Designing a minibinder for an actinomycete ankyrin repeat protein

How do you cover a surface where oily side chains sit among charged ones? Nonpolar groups benefit from being buried, while charges pay a price for leaving water unless they find a partner. That is the problem posed by a mostly helical site on our target, an ankyrin repeat domain-containing protein from Actinomycetes.

The target sequence, possibly one domain of the protein: MGESQDGWTDVRSSVEHEDLPRLRDLLNAGGEVNEVYRGFPLLHHAIDTEADGALQTGEPLHVDVTAFLLARGADPKLKNQFGQDARAFAVARDHWLAVELIDGLAFERGG

The starting minibinder, 94 residues long: GKPLGVYVRVLDVSEDDVILRVRFKKLGAVIVIRIPRKNGLKGAKSNIKVISYTRKKIKSFEDALKEFTPEVLKVIKEAYEKGVKEREEELKRQ

Predicted complex (target, then binder):
């Protein structure tokens, strides 16, 4: 598990680059899906990266990394350093697909 | 025939499950599902576990399942099988 001195992980790098095959392999190898870096949960990072990608490139908004993390047990209730859970953060970023997907999370499912 | 407007991406293949994102272009909706590998798509809808869906377009977990018509299930099955095959080929190279 590659990790910088300040706690930035290869898991987080794979989210930043939207590299799902690498992210999958890293989580399978023991990476923490609910990691927090300087008050910034991994799920929030995915939402941020997806929103930034759409704004900067004009490409259609997608929700694939966020959906992957939710499917892997990312906790949408974790709060960033400003008290925002993933839904509140997605609203602030105008990531409407993520807002809607979080609202549609099926809470009845246990393992 | 007419294009179905349904696009499936395999997000993950684990030992136990395949995670897929199903995009319904006509509805403007996304449904995220988990399908176990043990029985795959045998039993069709009964093996599909809905993880989440775009809440504005889909009103309930049960309504999400109604979108999986036989035609949609065929697209899901093709994506599932391709994703599993690709993952198995990756593992052979390890």
């Amino acid at each position: 598990m590659g990790e910088s001195q300040d706690g930035w992980t290869d898991v987080r790098s794979s989210v930043e680059h939207e590299d799902l095959p690498r992210l999958r392999d890293l989580l399978n190898a023991g990476g923490e899906v609910n990691e927090v870096y300087r008050g910034f949960p991994l799920l929030h990072h995915a939402i941020d990266t997806e929103a930034d990608g759409a704004l900067q490139t004009g490409e259609p908004l997608h929700v694939d990394v966020t959906a992957f993390l939710l499917a892997r047990g990312a906790d949408p209730k974790l709060k960033n350093q400003f008290g925002q859970d993933a839904r509140a953060f997605a609203v602030a970023r105008d990531h409407w697909l993520a807002v809607e997907l979080i609202d549609g999370l099926a809470f009845e499912r246990g393992g | 025939g007419k294009p179905l407007g349904v696009y499936v991406r395999v997000l993950d293949v684990s030992e136990d499950d395949v995670i897929l994102r199903v995009r319904f272009k006509k509805l403007g909706a996304v449904i995220v599902i988990r399908i176990p590998r043990k029985n795959g798509l045998k039993g069709a809808k009964s093996n599909i576990k809905v993880i989440s869906y775009t809440r504005k377009k889909i009103k309930s977990f049960e309504d999400a399942l109604k979108e999986f018509t036989p035609e949609v299930l065929k697209v899901i099955k093709e994506a599932y099988e391709k994703g599993v095959k690709e993952r198995e080929e990756e593992l052979k190279r390890q």

The binder initially meets the site with four strands, the loop after strand 4, and part of its second helix. All structures here are models, and whether a substitution strengthens, weakens or preserves binding is computed rather than measured. Each trial alters the best design so far, called the parent, and is compared with it.

1. Q: Does R87L make the binder less effective at binding the target? A: No, it is predicted to be about equally effective. In the binder's second helix, R87 forms a salt bridge with target D25 but also lies against the positively charged target R24. Leucine only grazes R24. Losing an attraction and a repulsion together may roughly cancel out. The parent stays.

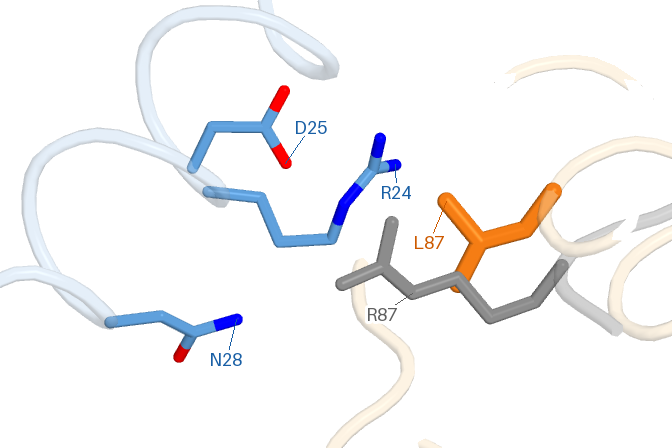
R87L near target R24, D25 and N28, with the old side chain in gray, the new one in orange and target residues in blue. Only one of the repeated predictions is pictured each time, with dashes for its possible hydrogen bonds; the discussion ignores those that don't recur across predictions.

2. Q: If we make L11A, V32M and I51V, do we lose affinity? A: Yes, predicted affinity falls. On the parent's strands, L11 covers target D64, A67 and F68, V32 meets target L101, and I51 meets target A71 and A106. The variant docks differently: A11 has no lasting contact, M32 lies against target W8 and E16, and V51 also finds W8. Disturbing the nonpolar face probably unseats the binder, though no single substitution can be blamed. None is kept.

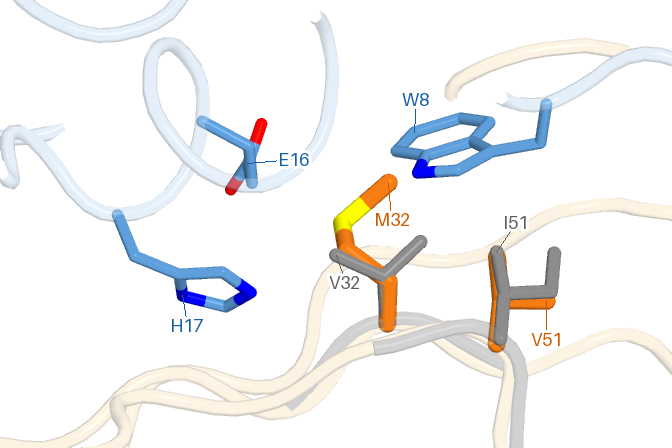
I51V and V32M near target W8, E16 and H17, with the old binder laid onto the new pose.

3. Q: If Y53M goes into the binder, is the complex more or less stable? A: Less stable, by prediction. Y53, on strand 4, rests against target G104. Methionine makes a backbone hydrogen bond there instead, and binder F61 reaches target A106, but binder R55 loses its backbone bond to target E100 and its contact with target D103. The loop's losses may outweigh the gains, and tyrosine stays.

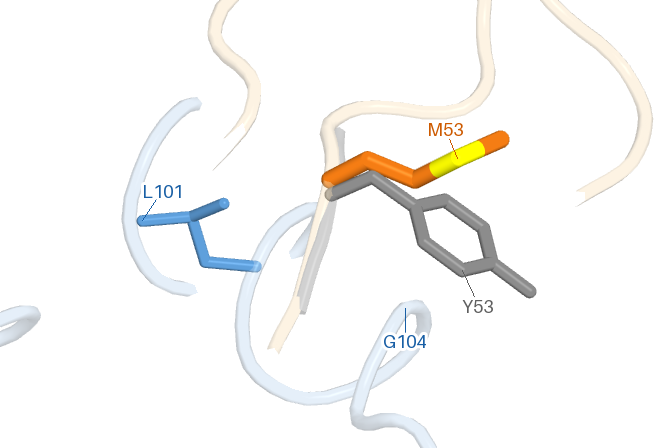
Y53M beside target L101 and G104.

4. Q: Does R87K damage binding to the target? A: It does; predicted binding suffers. Lysine preserves the charge that pairs with target D25, yet the variant cannot be placed reliably on the target. Since leucine is tolerated here, loss of that salt bridge is an insufficient explanation, and the contacts offer no other. R87 stays.

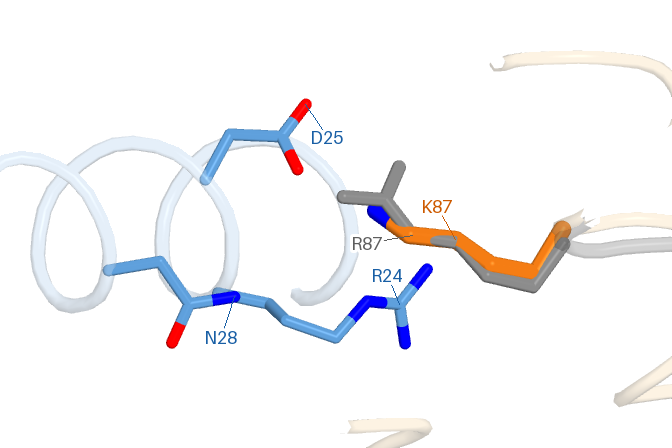
R87K with target R24, D25 and N28.

5. Q: Does R21L render the binder less effective? A: No, it is predicted to be far more effective. R21, on strand 2, forms a salt bridge with target D64, as does binder R9. Leucine instead nestles against target V63 and D64, while R9 gains closer contact with D64. A second arginine may be redundant beside this acid, whereas leucine can cover the neighboring nonpolar surface. This variant becomes the parent.

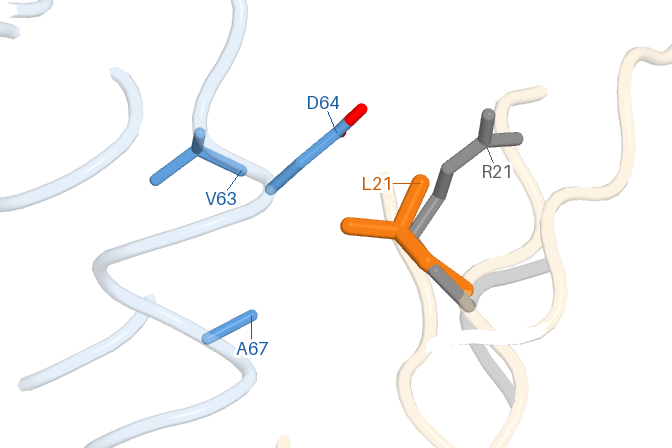
R21L beside target V63, D64 and A67.

6. Q: If we make K77E, do we lose affinity? A: No, predicted affinity is about the same. Neither lysine nor glutamate at this position in the binder's second helix keeps contact with the target, which probably explains why even a charge reversal matters little. The parent is unchanged.

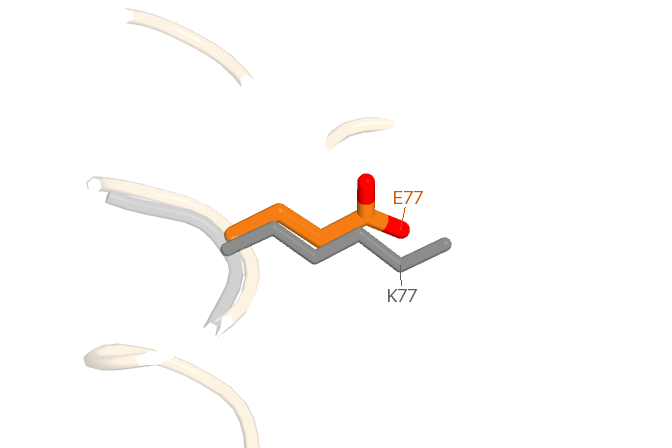
K77E, with no target residue close enough to be drawn.

7. Q: With R55E in the binder, is the complex more or less stable? A: It is modelled as less stable. Loop residue R55 lies along target D103 and G104, and its backbone bonds to target E100. Glutamate retains the backbone-to-backbone bond but loses a further hydrogen bond to E100 and the G104 contact. It also sets a negative charge beside D103, so repulsion is a likely contributor. Arginine stays.

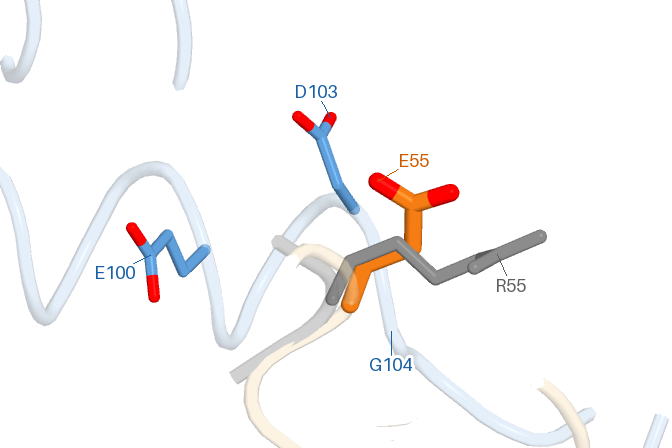
R55E with target E100, D103 and G104.

8. Q: Do L21R, Y53K and R55K together damage binding? A: They do; predicted binding suffers greatly. Binder position 21 trades its snug fit against target V63 and D64 for the earlier salt bridge. K53 makes a backbone bond with target G104, while K55 keeps the bonds to target E100 but loses touch with G104. Undoing trial 5 plausibly costs a good deal, although the effects cannot be separated here. All three are dropped.

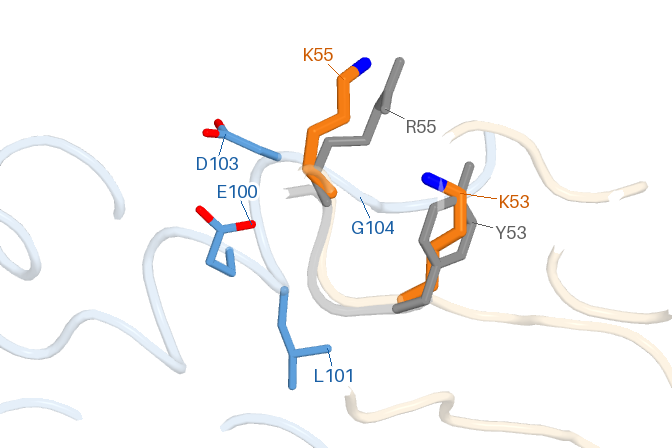
R55K and Y53K near target E100, L101, D103 and G104.

9. Q: Do L11R, S52F and K56Y make the binder less effective? A: Yes, far less effective in the prediction, with no dependable arrangement of the complex. In the parent, L11 covers target A67 and F68, S52 hydrogen-bonds to the target backbone at L101, G104 and L105, and K56 engages target E100. A charge on the nonpolar patch or a bulky ring at either other position could be responsible. The parent stands.

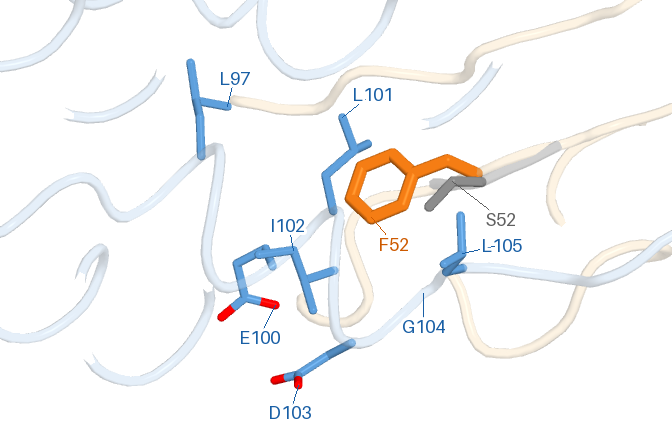
S52F near target E100, L101, G104 and L105, with the variant laid onto the earlier design's pose.

10. Q: If we make V75A, do we lose affinity? A: No, computed affinity is essentially kept. Neither valine nor alanine at this site in the binder's second helix has a persistent target partner, and the binder apparently tolerates the smaller side chain. The substitution is not carried forward.

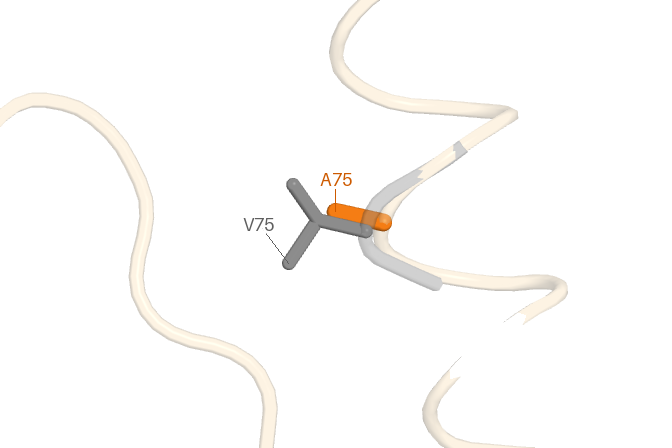
V75A, with no target residue near enough to show.

11. Q: If K56E goes into the binder, is the complex more or less stable? A: About equally stable, by prediction. Loop residue K56 leans on target E100 and hydrogen-bonds to it through the binder backbone. Glutamate keeps the contact but loses the bond, while neighboring binder K57 gains a salt bridge with E100. That new pairing may compensate. The parent keeps K56.

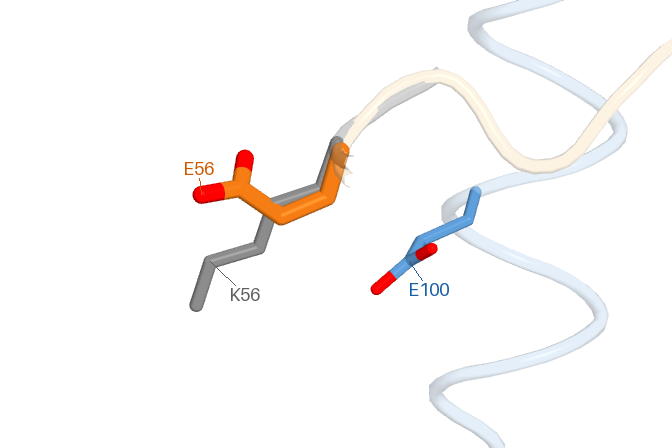
K56E beside target E100.

12. Q: Does V32M on its own damage binding? A: It does; modelled binding suffers. V32, on strand 3, sits against target L101, whereas methionine meets target A67 instead. Both side chains are nonpolar, so shape is the likely issue: compact, branched valine may fit beside L101 better than a long, flexible chain. Valine stays.

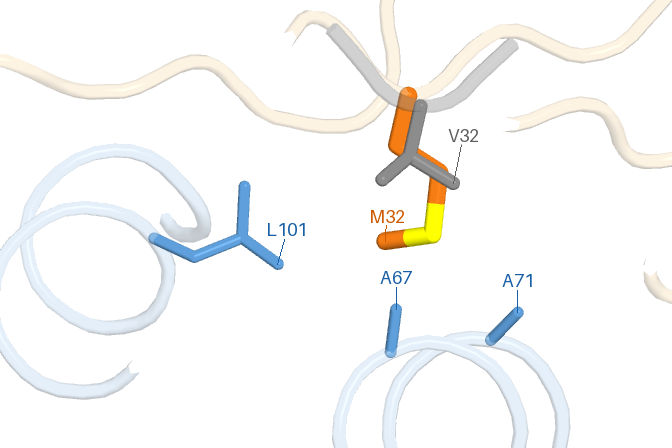
V32M among target A67, A71 and L101.

13. Q: Does K56I render the binder less effective? A: Yes, it is predicted to be far less effective. Isoleucine touches target W96 as well as E100, but loses the backbone hydrogen bond to E100. K56E loses that bond too at little cost, so this cannot be the whole reason. Here no compensating salt bridge from binder K57 appears, and isoleucine's branching near the backbone may strain the loop. K56 stays.

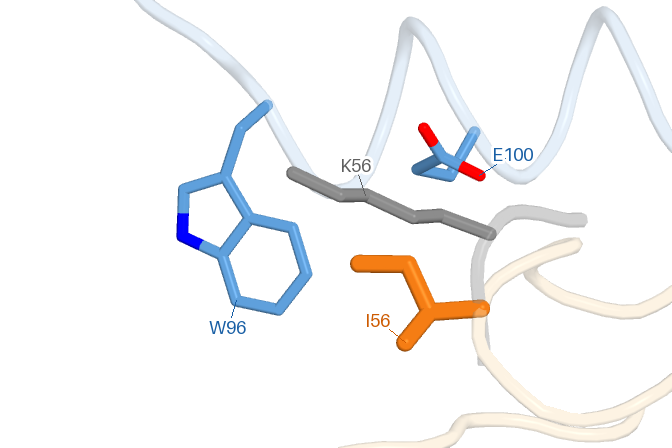
K56I with target W96 and E100.

14. Q: If we make I58F, F61K and L65K, do we lose affinity? A: No, we gain predicted affinity. None of the original residues holds a lasting target contact. Afterward K61, in the binder's first helix, lies against target E108, while F58 in the loop and K65 in the helix remain unengaged. Binder R9 fits less closely against target D64. Added positive charge may suit this acidic region, or the binder's own structure may settle differently, but no substitution is isolated. All three enter the parent.

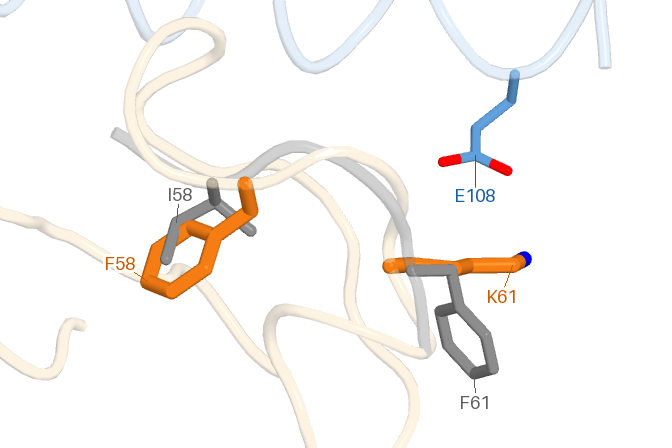
F61K and I58F with target E108.

15. Q: With R9L in the binder, is the complex more or less stable? A: Far less stable, according to the model. R9, on strand 1, forms a salt bridge with target D64. Leucine still touches D64 but cannot balance its charge, and the binder shifts. Compare trial 5, where the same exchange at position 21 leaves R9 in place. Together they suggest that D64 needs a positive partner, and R9 is retained.

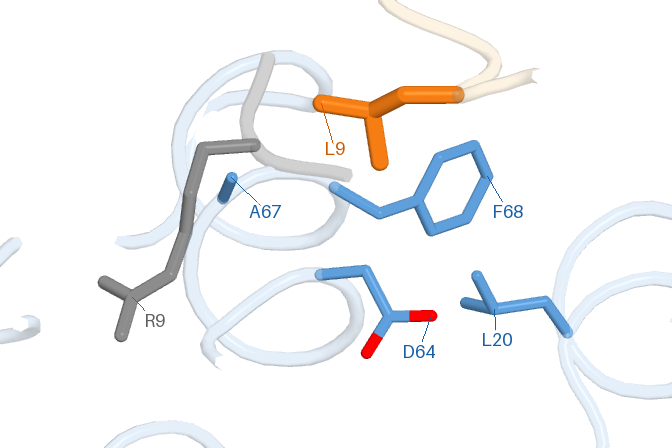
R9L near target L20, D64, A67 and F68, with the old binder laid onto the new pose.

16. Q: Does I19L damage binding to the target? A: It doesn't; predicted binding improves. I19, on strand 2, contacts target A71, and leucine reaches target F68 as well. Elsewhere, binder Y53 gains contact with target E108, and the backbone of binder K61 hydrogen-bonds to that glutamate. Moving the branch point outward seems to fit the nonpolar patch better without adding bulk. I19L joins the parent.

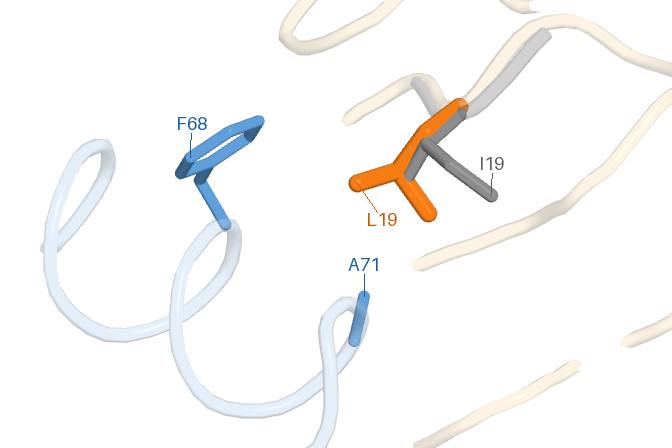
I19L beside target F68 and A71.

17. Q: Do S52F, R55I and K59L make the binder less effective? A: Yes, it is predicted to be less effective. F52 presses against target L101 and L105 but lacks serine's hydrogen bonds to their backbone. I55 keeps the backbone-to-backbone bond with target E100, and position 59 only brushes target F107 either way. New contacts appear, including binder Y7 with target D64, while others vanish, including binder V32 with target L101. Lost hydrogen bonds may outweigh the added nonpolar contact, though the cause is not isolated. None is kept.

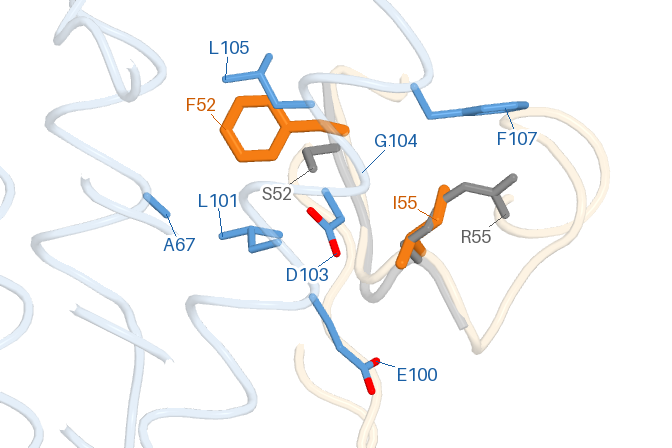
R55I and S52F near target E100, L101, D103, G104, L105 and F107.

18. Q: If we make S52H, do we lose affinity? A: Yes, predicted affinity falls sharply. On strand 4, histidine lies against target L101 and L105, but serine's hydrogen bonds to their backbone are gone. Histidine can form hydrogen bonds in principle, so polarity alone appears insufficient. A small hydroxyl probably reaches the backbone where a ring cannot, which also fits both variants containing S52F. Serine stays.

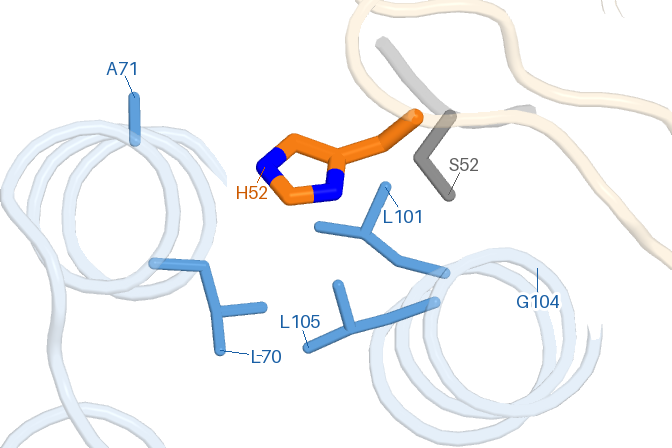
S52H among target L70, A71, L101, G104 and L105.

19. Q: If D12A goes into the binder, is the complex more or less stable? A: It is computed to be far less stable. D12, on strand 1, touches target F68 and forms a salt bridge with target R72. With alanine, no trustworthy placement of the binder emerges, so there are no new contacts to read. The charge pair probably helps hold the strand in position. D12 stays.

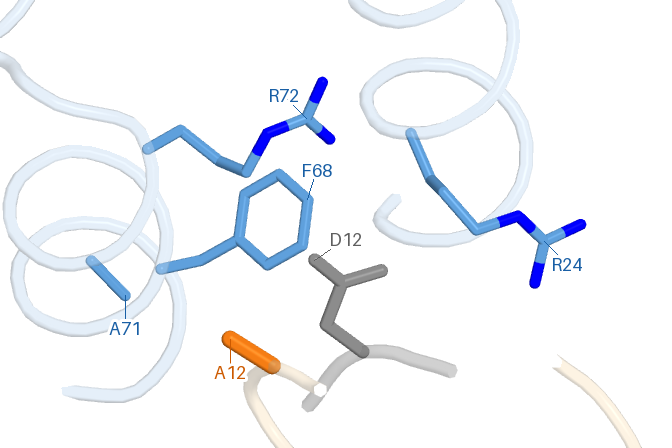
D12A with target R24, F68, A71 and R72.

The best design is the parent from trial 16, carrying I19L, R21L, I58F, F61K and L65K. It is predicted to bind far better than the starting design, and its interface is modelled with confidence.

Its sequence: GKPLGVYVRVLDVSEDDVLLLVRFKKLGAVIVIRIPRKNGLKGAKSNIKVISYTRKKFKSKEDAKKEFTPEVLKVIKEAYEKGVKEREEELKRQ

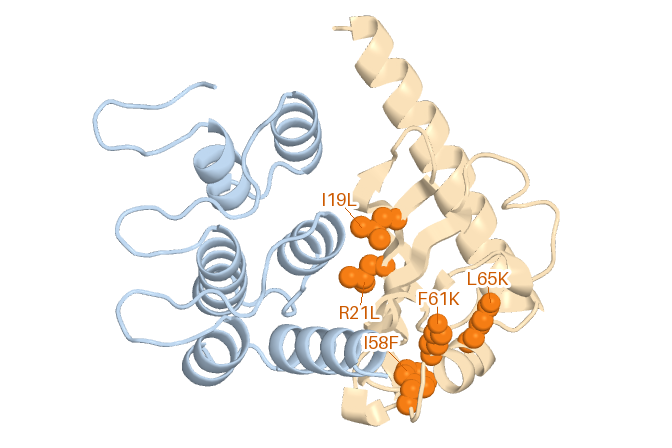
The whole final complex, with the target in pale blue, the binder in pale orange and side chains that differ from the start as orange spheres.

What, then, does this target want from a binder? The predictions favor a closely fitted nonpolar center: binder L11 and L19 over target A67, F68 and A71, and compact valines at binder positions 30 and 32 against target L101. They strongly favor leucine over arginine at binder position 21, although its contacts with target V63 and D64 are not among the persistent ones in the final model.

Around that center, they favor specific charge partners, especially binder R9 for target D64 and binder D12 for target R72. In the final model, binder R87 and E90 also pair with target D25 and R24, respectively, though R87 can give way to leucine. Along the target's last helix, the predictions favor a small hydrogen-bonding serine at binder position 52, tyrosine at 53, arginine at 55, and a loop backbone able to bond to target E100. Binder K61 beside target E108 is supported only in combination with F58 and K65.

The predictions argue against removing the partners of target D64 or R72, or placing an acid beside target D103. In the binder, they disfavor a ring at position 52, methionine at 32 or 53, isoleucine at 56 and, for reasons the contacts leave open, lysine at 87.